# A minibinder on the surface of a bacterial peroxiredoxin

The binder covers a patch of a bacterial thioredoxin-dependent peroxiredoxin where a short, hydrophobic helical stretch lies among loops rich in arginine. The design, an 84-residue minibinder, meets this patch with three helices and the loop joining the first two. All structures and outcomes here are computed predictions, and none has been confirmed by experiment.

Target sequence: MTGKPDSTRARPKPGDDAPSFDAATTTGERVALAGFRGRKLVLYFYPRDDTPGCTAQACSLRDHNADIAARGAAILGVSAQDAASHRRFTRKHALNFPLIADTDRSVGRAYGVLGSGLFGVARSLLGAYERVTFVIDEHGKIAHVIDHPDTRRHGDEVLRCL

Starting binder: SELEKEEEKEYGPDEISFNDVEDAMDDLKAVLKLLVKLAKKGMSKRMRALFRVIIKQFGKWFEKHGMSQKEFDKLVKRILKKLQ

Modelled complex:
């Protein structure tokens, strides 16, 4: 069972309470799940800053942020790189939403995106996550899970869930 | 090798893979980049065995997605040559 316990059984499904978190962002503010009560949250996990797929995904979300906000949702990105890396990624691509610096991997673990087996080991060595997006409703419940994001059209995918 | 077999037993088969070929390729390149970096600093036999089994697992993933083992081996060599 060593290949399975960290991700598949712990990953939240639609209808579940979203796992709590309290973490630092690129803006220097701390964010907690409880602070989004009354608002929808697009919580997306991405492998690493500055890869082509992660760039495309972040840029798509950036470009759709106004529409997402009009639907009552905030965007919050999560990867294990530190705040300095996230600030560079944010500036380079003019991102307009915060990124959690999940350096101890606690948020990723809670959401079951670390992976397992040899690919999980590889991700641990790289500080990387699986690419998964959770849409969390105003009550803190998982409304949608997008576990095969189309990175270049991800903003549209998210809007269809809102 | 015996070390490779030990590492494969320790971590078991993967349940979760990659979203698409682009993510798999990005992670493969990142693994190889880390390998080159650590190899310059000196690596234990166990760490070298771990990287070998990780790369072998990428080969299995790419084979399921249409890349022969020979094509994968050439890809890895090309990436390593560029990094060195």
């Amino acid at each position: 069972m060593t290949g399975k316990p960290d991700s598949t059984r712990a990953r939240p499904k639609p209808g579940d309470d979203a796992p709590s978190f309290d973490a630092a962002t690129t803006t220097g503010e701390r964010v907690a799940l409880a602070g989004f009560r009354g608002r929808k949250l697009v919580l997306y996990f991405y492998p690493r800053d500055d890869t082509p797929g992660c760039t495309a995904q972040a840029c798509s979300l950036r470009d759709h942020n106004a529409d997402i906000a009009a639907r009552g949702a905030a965007i919050l990105g999560v990867s294990a790189q530190d705040a300095a890396s996230h600030r560079r990624f944010t500036r380079k691509h003019a991102l307009n939403f915060p990124l959690i610096a999940d350096t101890d991997r606690s948020v990723g673990r809670a959401y079951g995106v670390l992976g397992s087996g040899l690919f999980g080991v590889a991700r641990s060595l790289l500080g990387a996550y699986e690419r998964v997006t959770f849409v969390i409703d105003e009550h803190g419940k998982i409304a949608h899970v997008i576990d095969h994001p189309d990175t270049r059209r991800h903003g549209d995918e998210v809007l269809r869930c809102l | 090798s015996e070390l490779e077999k030990e590492e494969e037993k320790e971590y078991g088969p993967d349940e979760i893979s990659f979203n698409d070929v682009e993510d798999a390729m990005d992670d493969l390149k990142a693994v190889l980049k880390l390998l080159v970096k650590l190899a310059k600093k000196g690596m234990s036999k166990r760490m070298r065995a771990l990287f070998r089994v990780i790369i072998k697992q990428f080969g299995k993933w790419f084979e399921k997605h249409g890349m022969s083992q020979k094509e994968f081996d050439k890809l890895v060599k090309r990436i390593l040559k560029k990094l060195q």

Each mutant is compared with its parent, the best design up to that point. Residues belong to the binder unless assigned to the target.

## The third helix

The mutant with phenylalanine in place of Trp61 is predicted to bind less strongly. Either ring rests against target Phe119, but Asn19, in the loop, loses its hydrogen bond to the backbone of target Pro149. The larger indole may seat the binder better, and the parent keeps it.

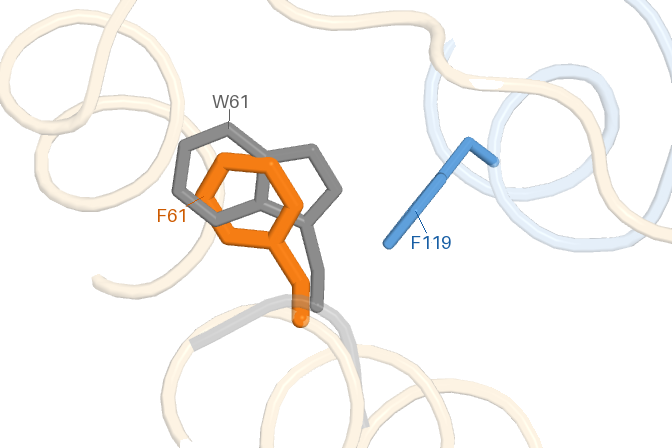
Phenylalanine in place of Trp61 beside target Phe119, with the old side chain gray, the new one orange and target residues blue. In every panel, a dashed line is a polar contact in that particular model; the text follows the consensus of the predictions, so the two can differ.

Threonine in place of Ile54, with glutamate in place of Gln57: a far worse binder, by prediction. In the parent, Ile54 meets target Ala122 and Gln57 lies along target Leu118 and Phe119; the mutant cannot be placed reliably. Added polarity and charge plausibly suit this greasy surface badly, though the two effects cannot be separated.

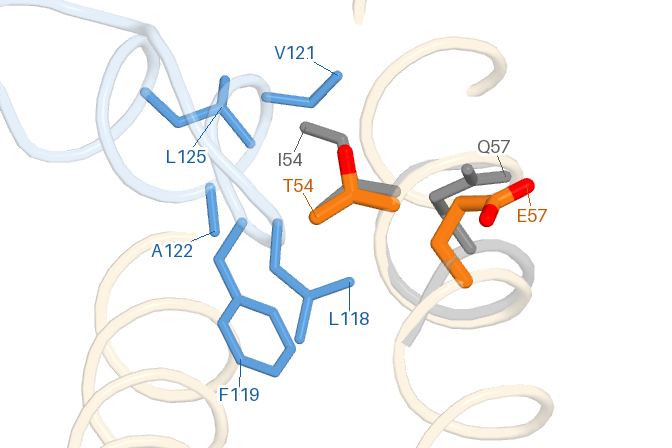
Threonine at 54 and glutamate at 57, near target Leu118, Phe119 and Ala122.

## The loop and the second helix

With lysine in place of Glu15, predicted binding is sharply down. The glutamate only grazes target Ser116, and the lysine finds no lasting partner. Tyr11 loses touch with target Gly117, and Ile16 with target Glu130, so the charge reversal may act indirectly by disturbing the loop.

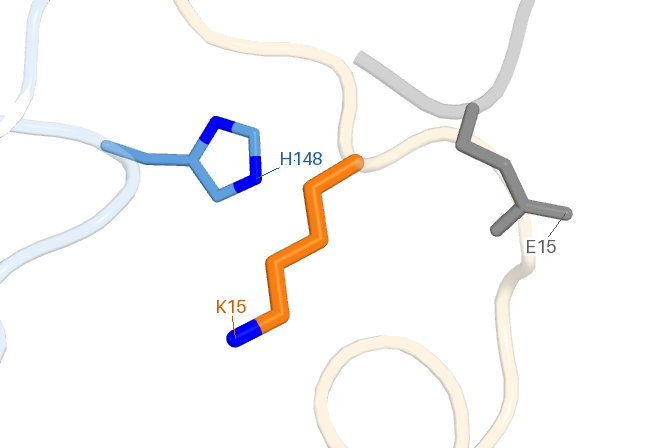
Lysine in place of Glu15 near target His148, with the old binder laid onto the new pose.

The next mutant has isoleucine in place of Phe18, and modelled binding is greatly diminished. The ring's contact with target Phe119 disappears and the binder shifts, making new contacts elsewhere but pulling Tyr11 off target Gly117, Leu118 and Val121. Isoleucine, branched close to the backbone, may be the wrong shape to reach its partner.

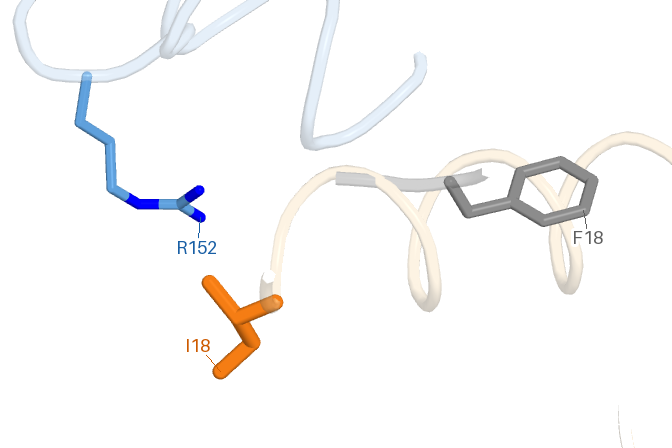
Isoleucine in place of Phe18, with target Arg152 drawn and the old binder laid onto the new pose.

The variant with alanine in place of Asp26 is expected to bind less strongly. Asp26, in the second helix, takes part in a backbone hydrogen bond with target Arg48, whereas alanine hardly reaches that residue. An acidic side chain probably helps hold the helix beside the arginine.

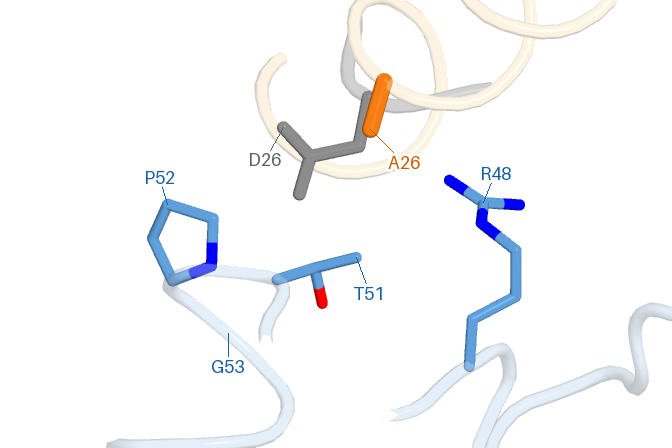
Alanine in place of Asp26, near target Arg48, Thr51 and Pro52.

Lysine in place of Ile16: a better predicted binder, and the new parent. The isoleucine lies against target Glu130, while the lysine sits close to target Arg11, a like charge that hardly explains a gain. Asn19 does acquire a contact with target Arg131, and a flexible polar side chain may suit these charged surroundings better than a hydrophobic one.

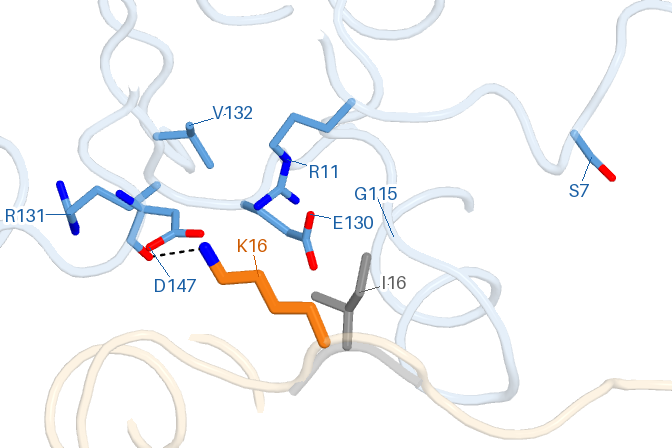
Lysine in place of Ile16, among target Arg11, Glu130, Arg131 and Asp147.

For serine in place of Glu15, the prediction is that binding falls steeply. Neither side chain holds on to the target, yet the binder moves: Phe18 leaves target Phe119, Asn19 leaves target Arg131, and Leu50 leaves target Val121. With both lysine and serine faring badly, the glutamate may support the loop's shape, although direct contacts do not show how.

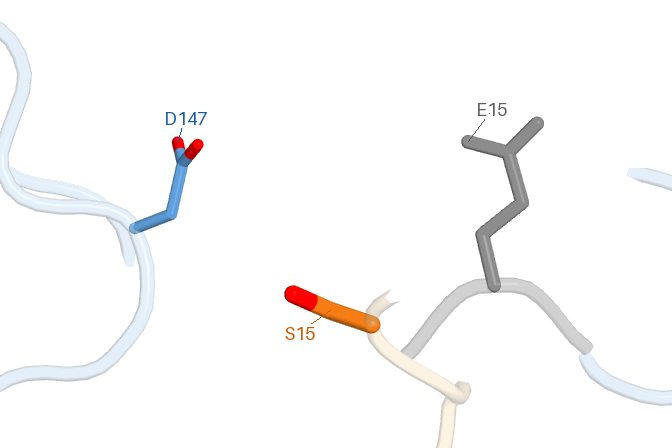
Serine in place of Glu15, with target Asp147 drawn and the old binder laid onto the new pose.

Asparagine in place of Lys16, together with phenylalanine in place of Val31, leaves computed binding essentially preserved. The asparagine brushes target Glu130, and the like-charge pairing with target Arg11 is gone. Residue 31 trades target Leu126 for Ala122, while Leu34 picks up target Leu126. The hydrophobic contacts seem to rearrange without net benefit, and the parent stays.

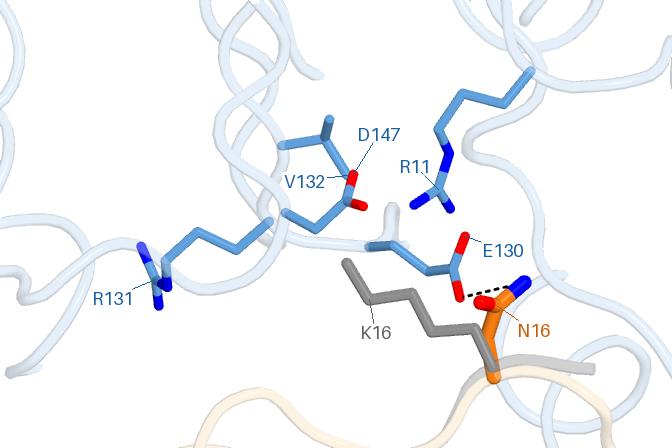
Asparagine in place of Lys16, near target Arg11, Glu130 and Asp147.

The mutant with leucine in place of Glu7 and glycine in place of Ser17 is predicted to bind more strongly, and both replacements carry forward. Position 7, in the first helix, has no persistent target contact either way. Glycine gives up the serine's contact with target Phe119 but keeps the backbone hydrogen bond to target Arg123. Its flexibility might ease the loop's turn, or leucine might stabilize the helix; neither is tested alone.

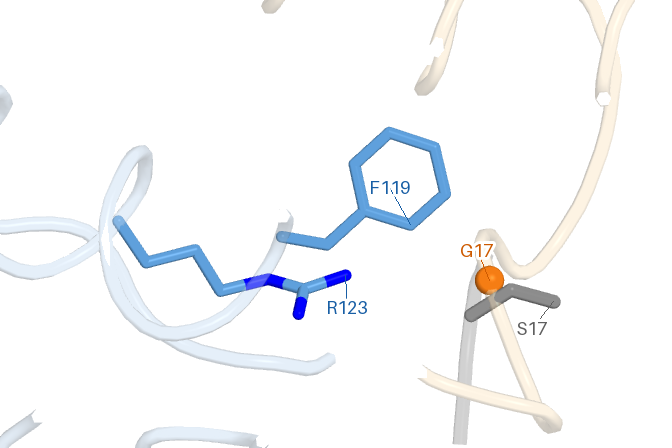
Glycine in place of Ser17, beside target Phe119 and Arg123.

Aspartate in place of Phe18: a much worse binder in the prediction. A short, charged side chain replaces the ring that meets target Phe119, and no dependable arrangement of the complex emerges. As with isoleucine, the likely cause is the loss of a well-fitting hydrophobic partner for that target residue.

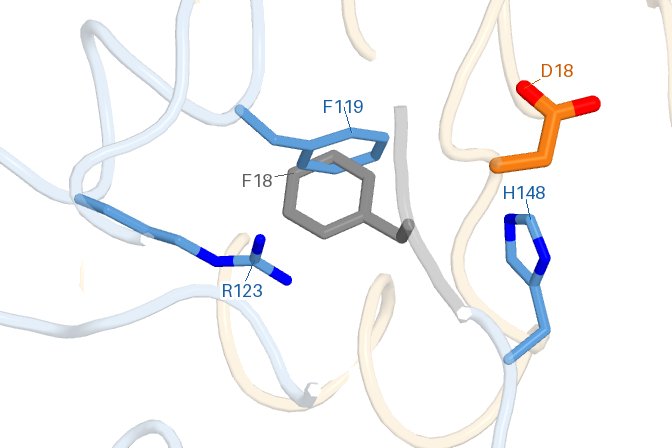
Aspartate in place of Phe18, near target Phe119, Arg123 and His148.

## The helical faces

With tryptophan in place of Tyr11, modelled binding is about flat. The indole keeps the contacts with target Gly117, Leu118 and Val121, but loses those with target Lys4 and Pro5, including a hydrogen bond to the former's backbone. This suggests that covering the hydrophobic stretch is the ring's main job. The parent retains tyrosine.

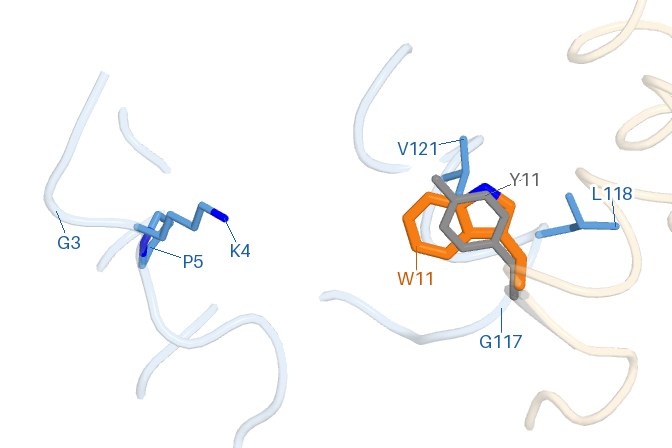
Tryptophan in place of Tyr11, among target Lys4, Pro5, Gly117, Leu118 and Val121.

Arginine goes in place of Ala30, and predicted binding is roughly preserved. Like alanine, it touches target Leu126, but it also lies against the similarly charged target Arg48, which loses its hydrogen bond with Asp26 and its salt bridge with Asp27. The extra contact may offset those losses. Alanine stays.

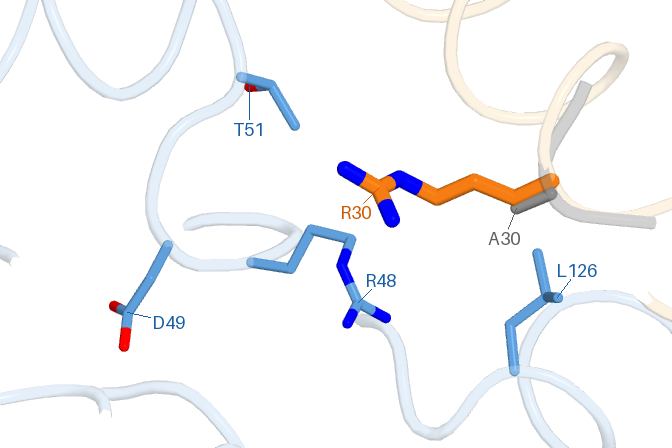
Arginine in place of Ala30, near target Arg48, Thr51 and Leu126.

The variant with methionine in place of Gln57 is expected to bind less strongly. Both side chains lie along target Leu118 and Phe119, so the local contacts do not explain the drop; farther off, Asp26 loses its hydrogen bond with target Arg48. A greasy neighborhood does not guarantee that a greasier side chain helps.

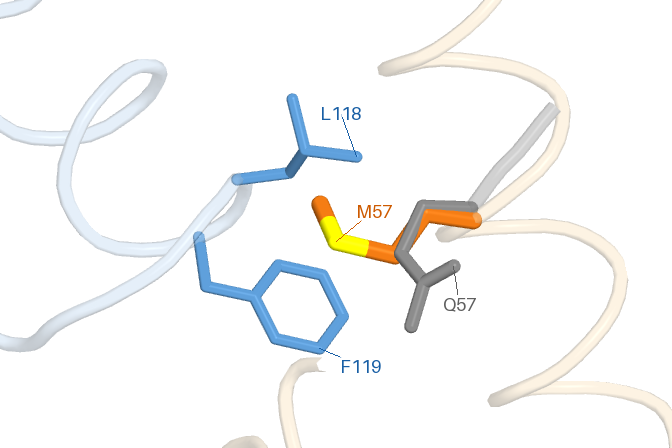
Methionine in place of Gln57, beside target Leu118 and Phe119.

## The margins of the patch

Tyrosine in place of Lys16, with valine in place of Ala30: a far worse binder, as computed. The tyrosine leans on target Arg11 and Glu130, and valine keeps alanine's contact with target Leu126, but Glu22 loses its salt bridge to target Arg152. A bulky ring in the loop or a branched residue in the helix could be responsible.

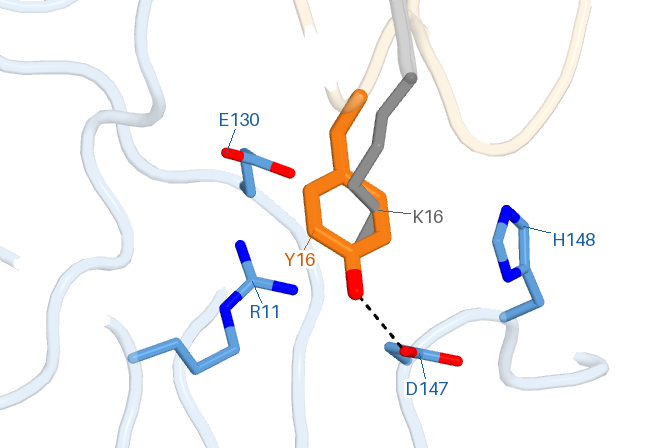
Tyrosine in place of Lys16, among target Arg11, Glu130, Asp147 and His148.

With leucine in place of Arg46 and methionine in place of Trp61, expected binding is far down. Position 46, in the third helix, makes no sustained target contact as either residue. Methionine still reaches target Phe119, but Asn19 loses its hydrogen bond to target Pro149, just as with phenylalanine at 61. That fits a need for tryptophan's bulk, though the leucine may contribute.

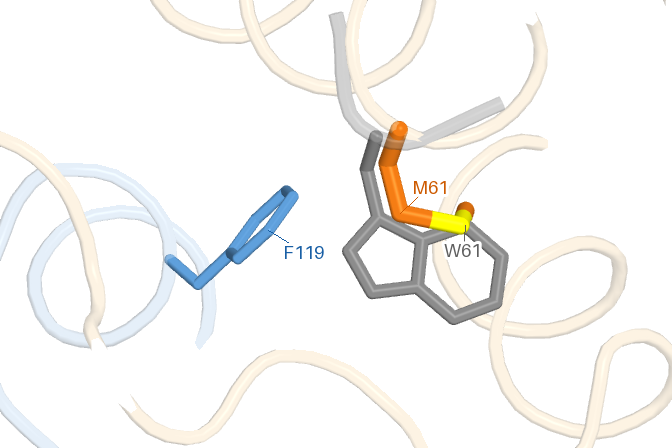
Methionine in place of Trp61, beside target Phe119.

A mutant with serine in place of Lys16 and leucine in place of Phe18 has its predicted binding more or less preserved. Serine hydrogen-bonds to target Glu130, replacing the like-charge pairing with target Arg11. Leucine keeps the contact with target Phe119, perhaps because it branches farther from the backbone than isoleucine does. The serine could be masking a cost, and the parent is unchanged.

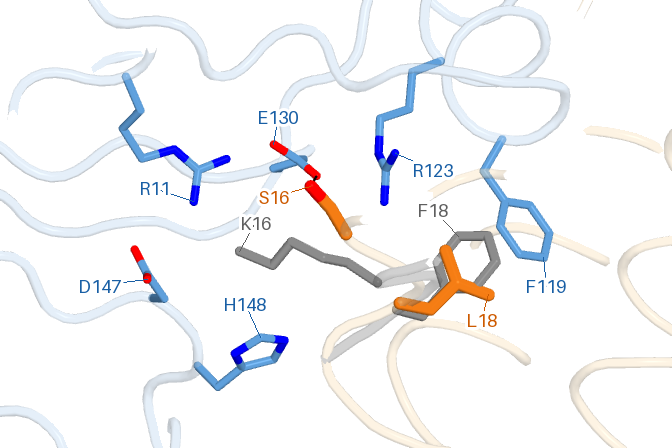
Serine at 16 and leucine at 18, near target Arg11, Phe119, Arg123 and Glu130.

## The whole interface

The best design has leucine in place of Glu7, lysine in place of Ile16 and glycine in place of Ser17. It is predicted to bind far better than the starting design, with a confidently modelled interface.

Final binder: SELEKELEKEYGPDEKGFNDVEDAMDDLKAVLKLLVKLAKKGMSKRMRALFRVIIKQFGKWFEKHGMSQKEFDKLVKRILKKLQ

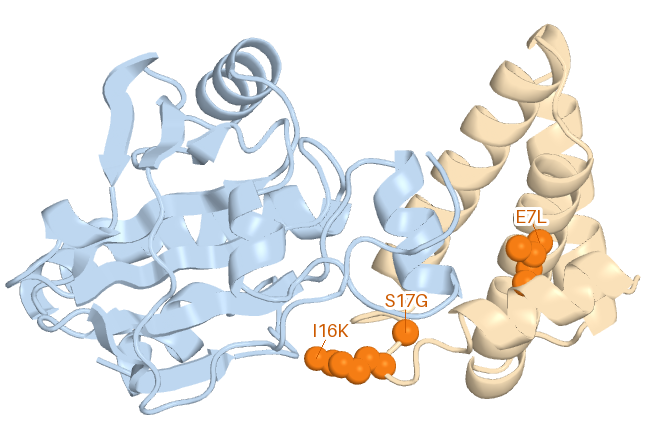
The final complex, with the target pale blue, the binder pale orange and the side chains that differ from the start as orange spheres.

The predictions favor a binder that surrounds target Phe119, using tryptophan at 61, phenylalanine at 18 (leucine may serve), Phe58 and Gln57. An aromatic ring at 11 covers target Leu118 and Val121, while Ala30, Val31, Leu34, Leu50, Val53 and Ile54 supply nonpolar partners along the same helical stretch.

Around this core, acidic residues at 14, 22, 23 and 27 pair with target Arg123, Arg152, Arg131 and Arg48, respectively, although those positions are not varied here. The predictions also favor aspartate at 26, glutamate at 15 despite its lack of steady contact, and a polar, nonaromatic residue at 16. The loop is tied down by hydrogen bonds from Gly17 to target Arg123 and from Asn19 to target Pro149. The predictions argue against shrinking Trp61, putting isoleucine or aspartate at 18, replacing Glu15, using methionine at 57, or adding polarity at 54 together with charge at 57.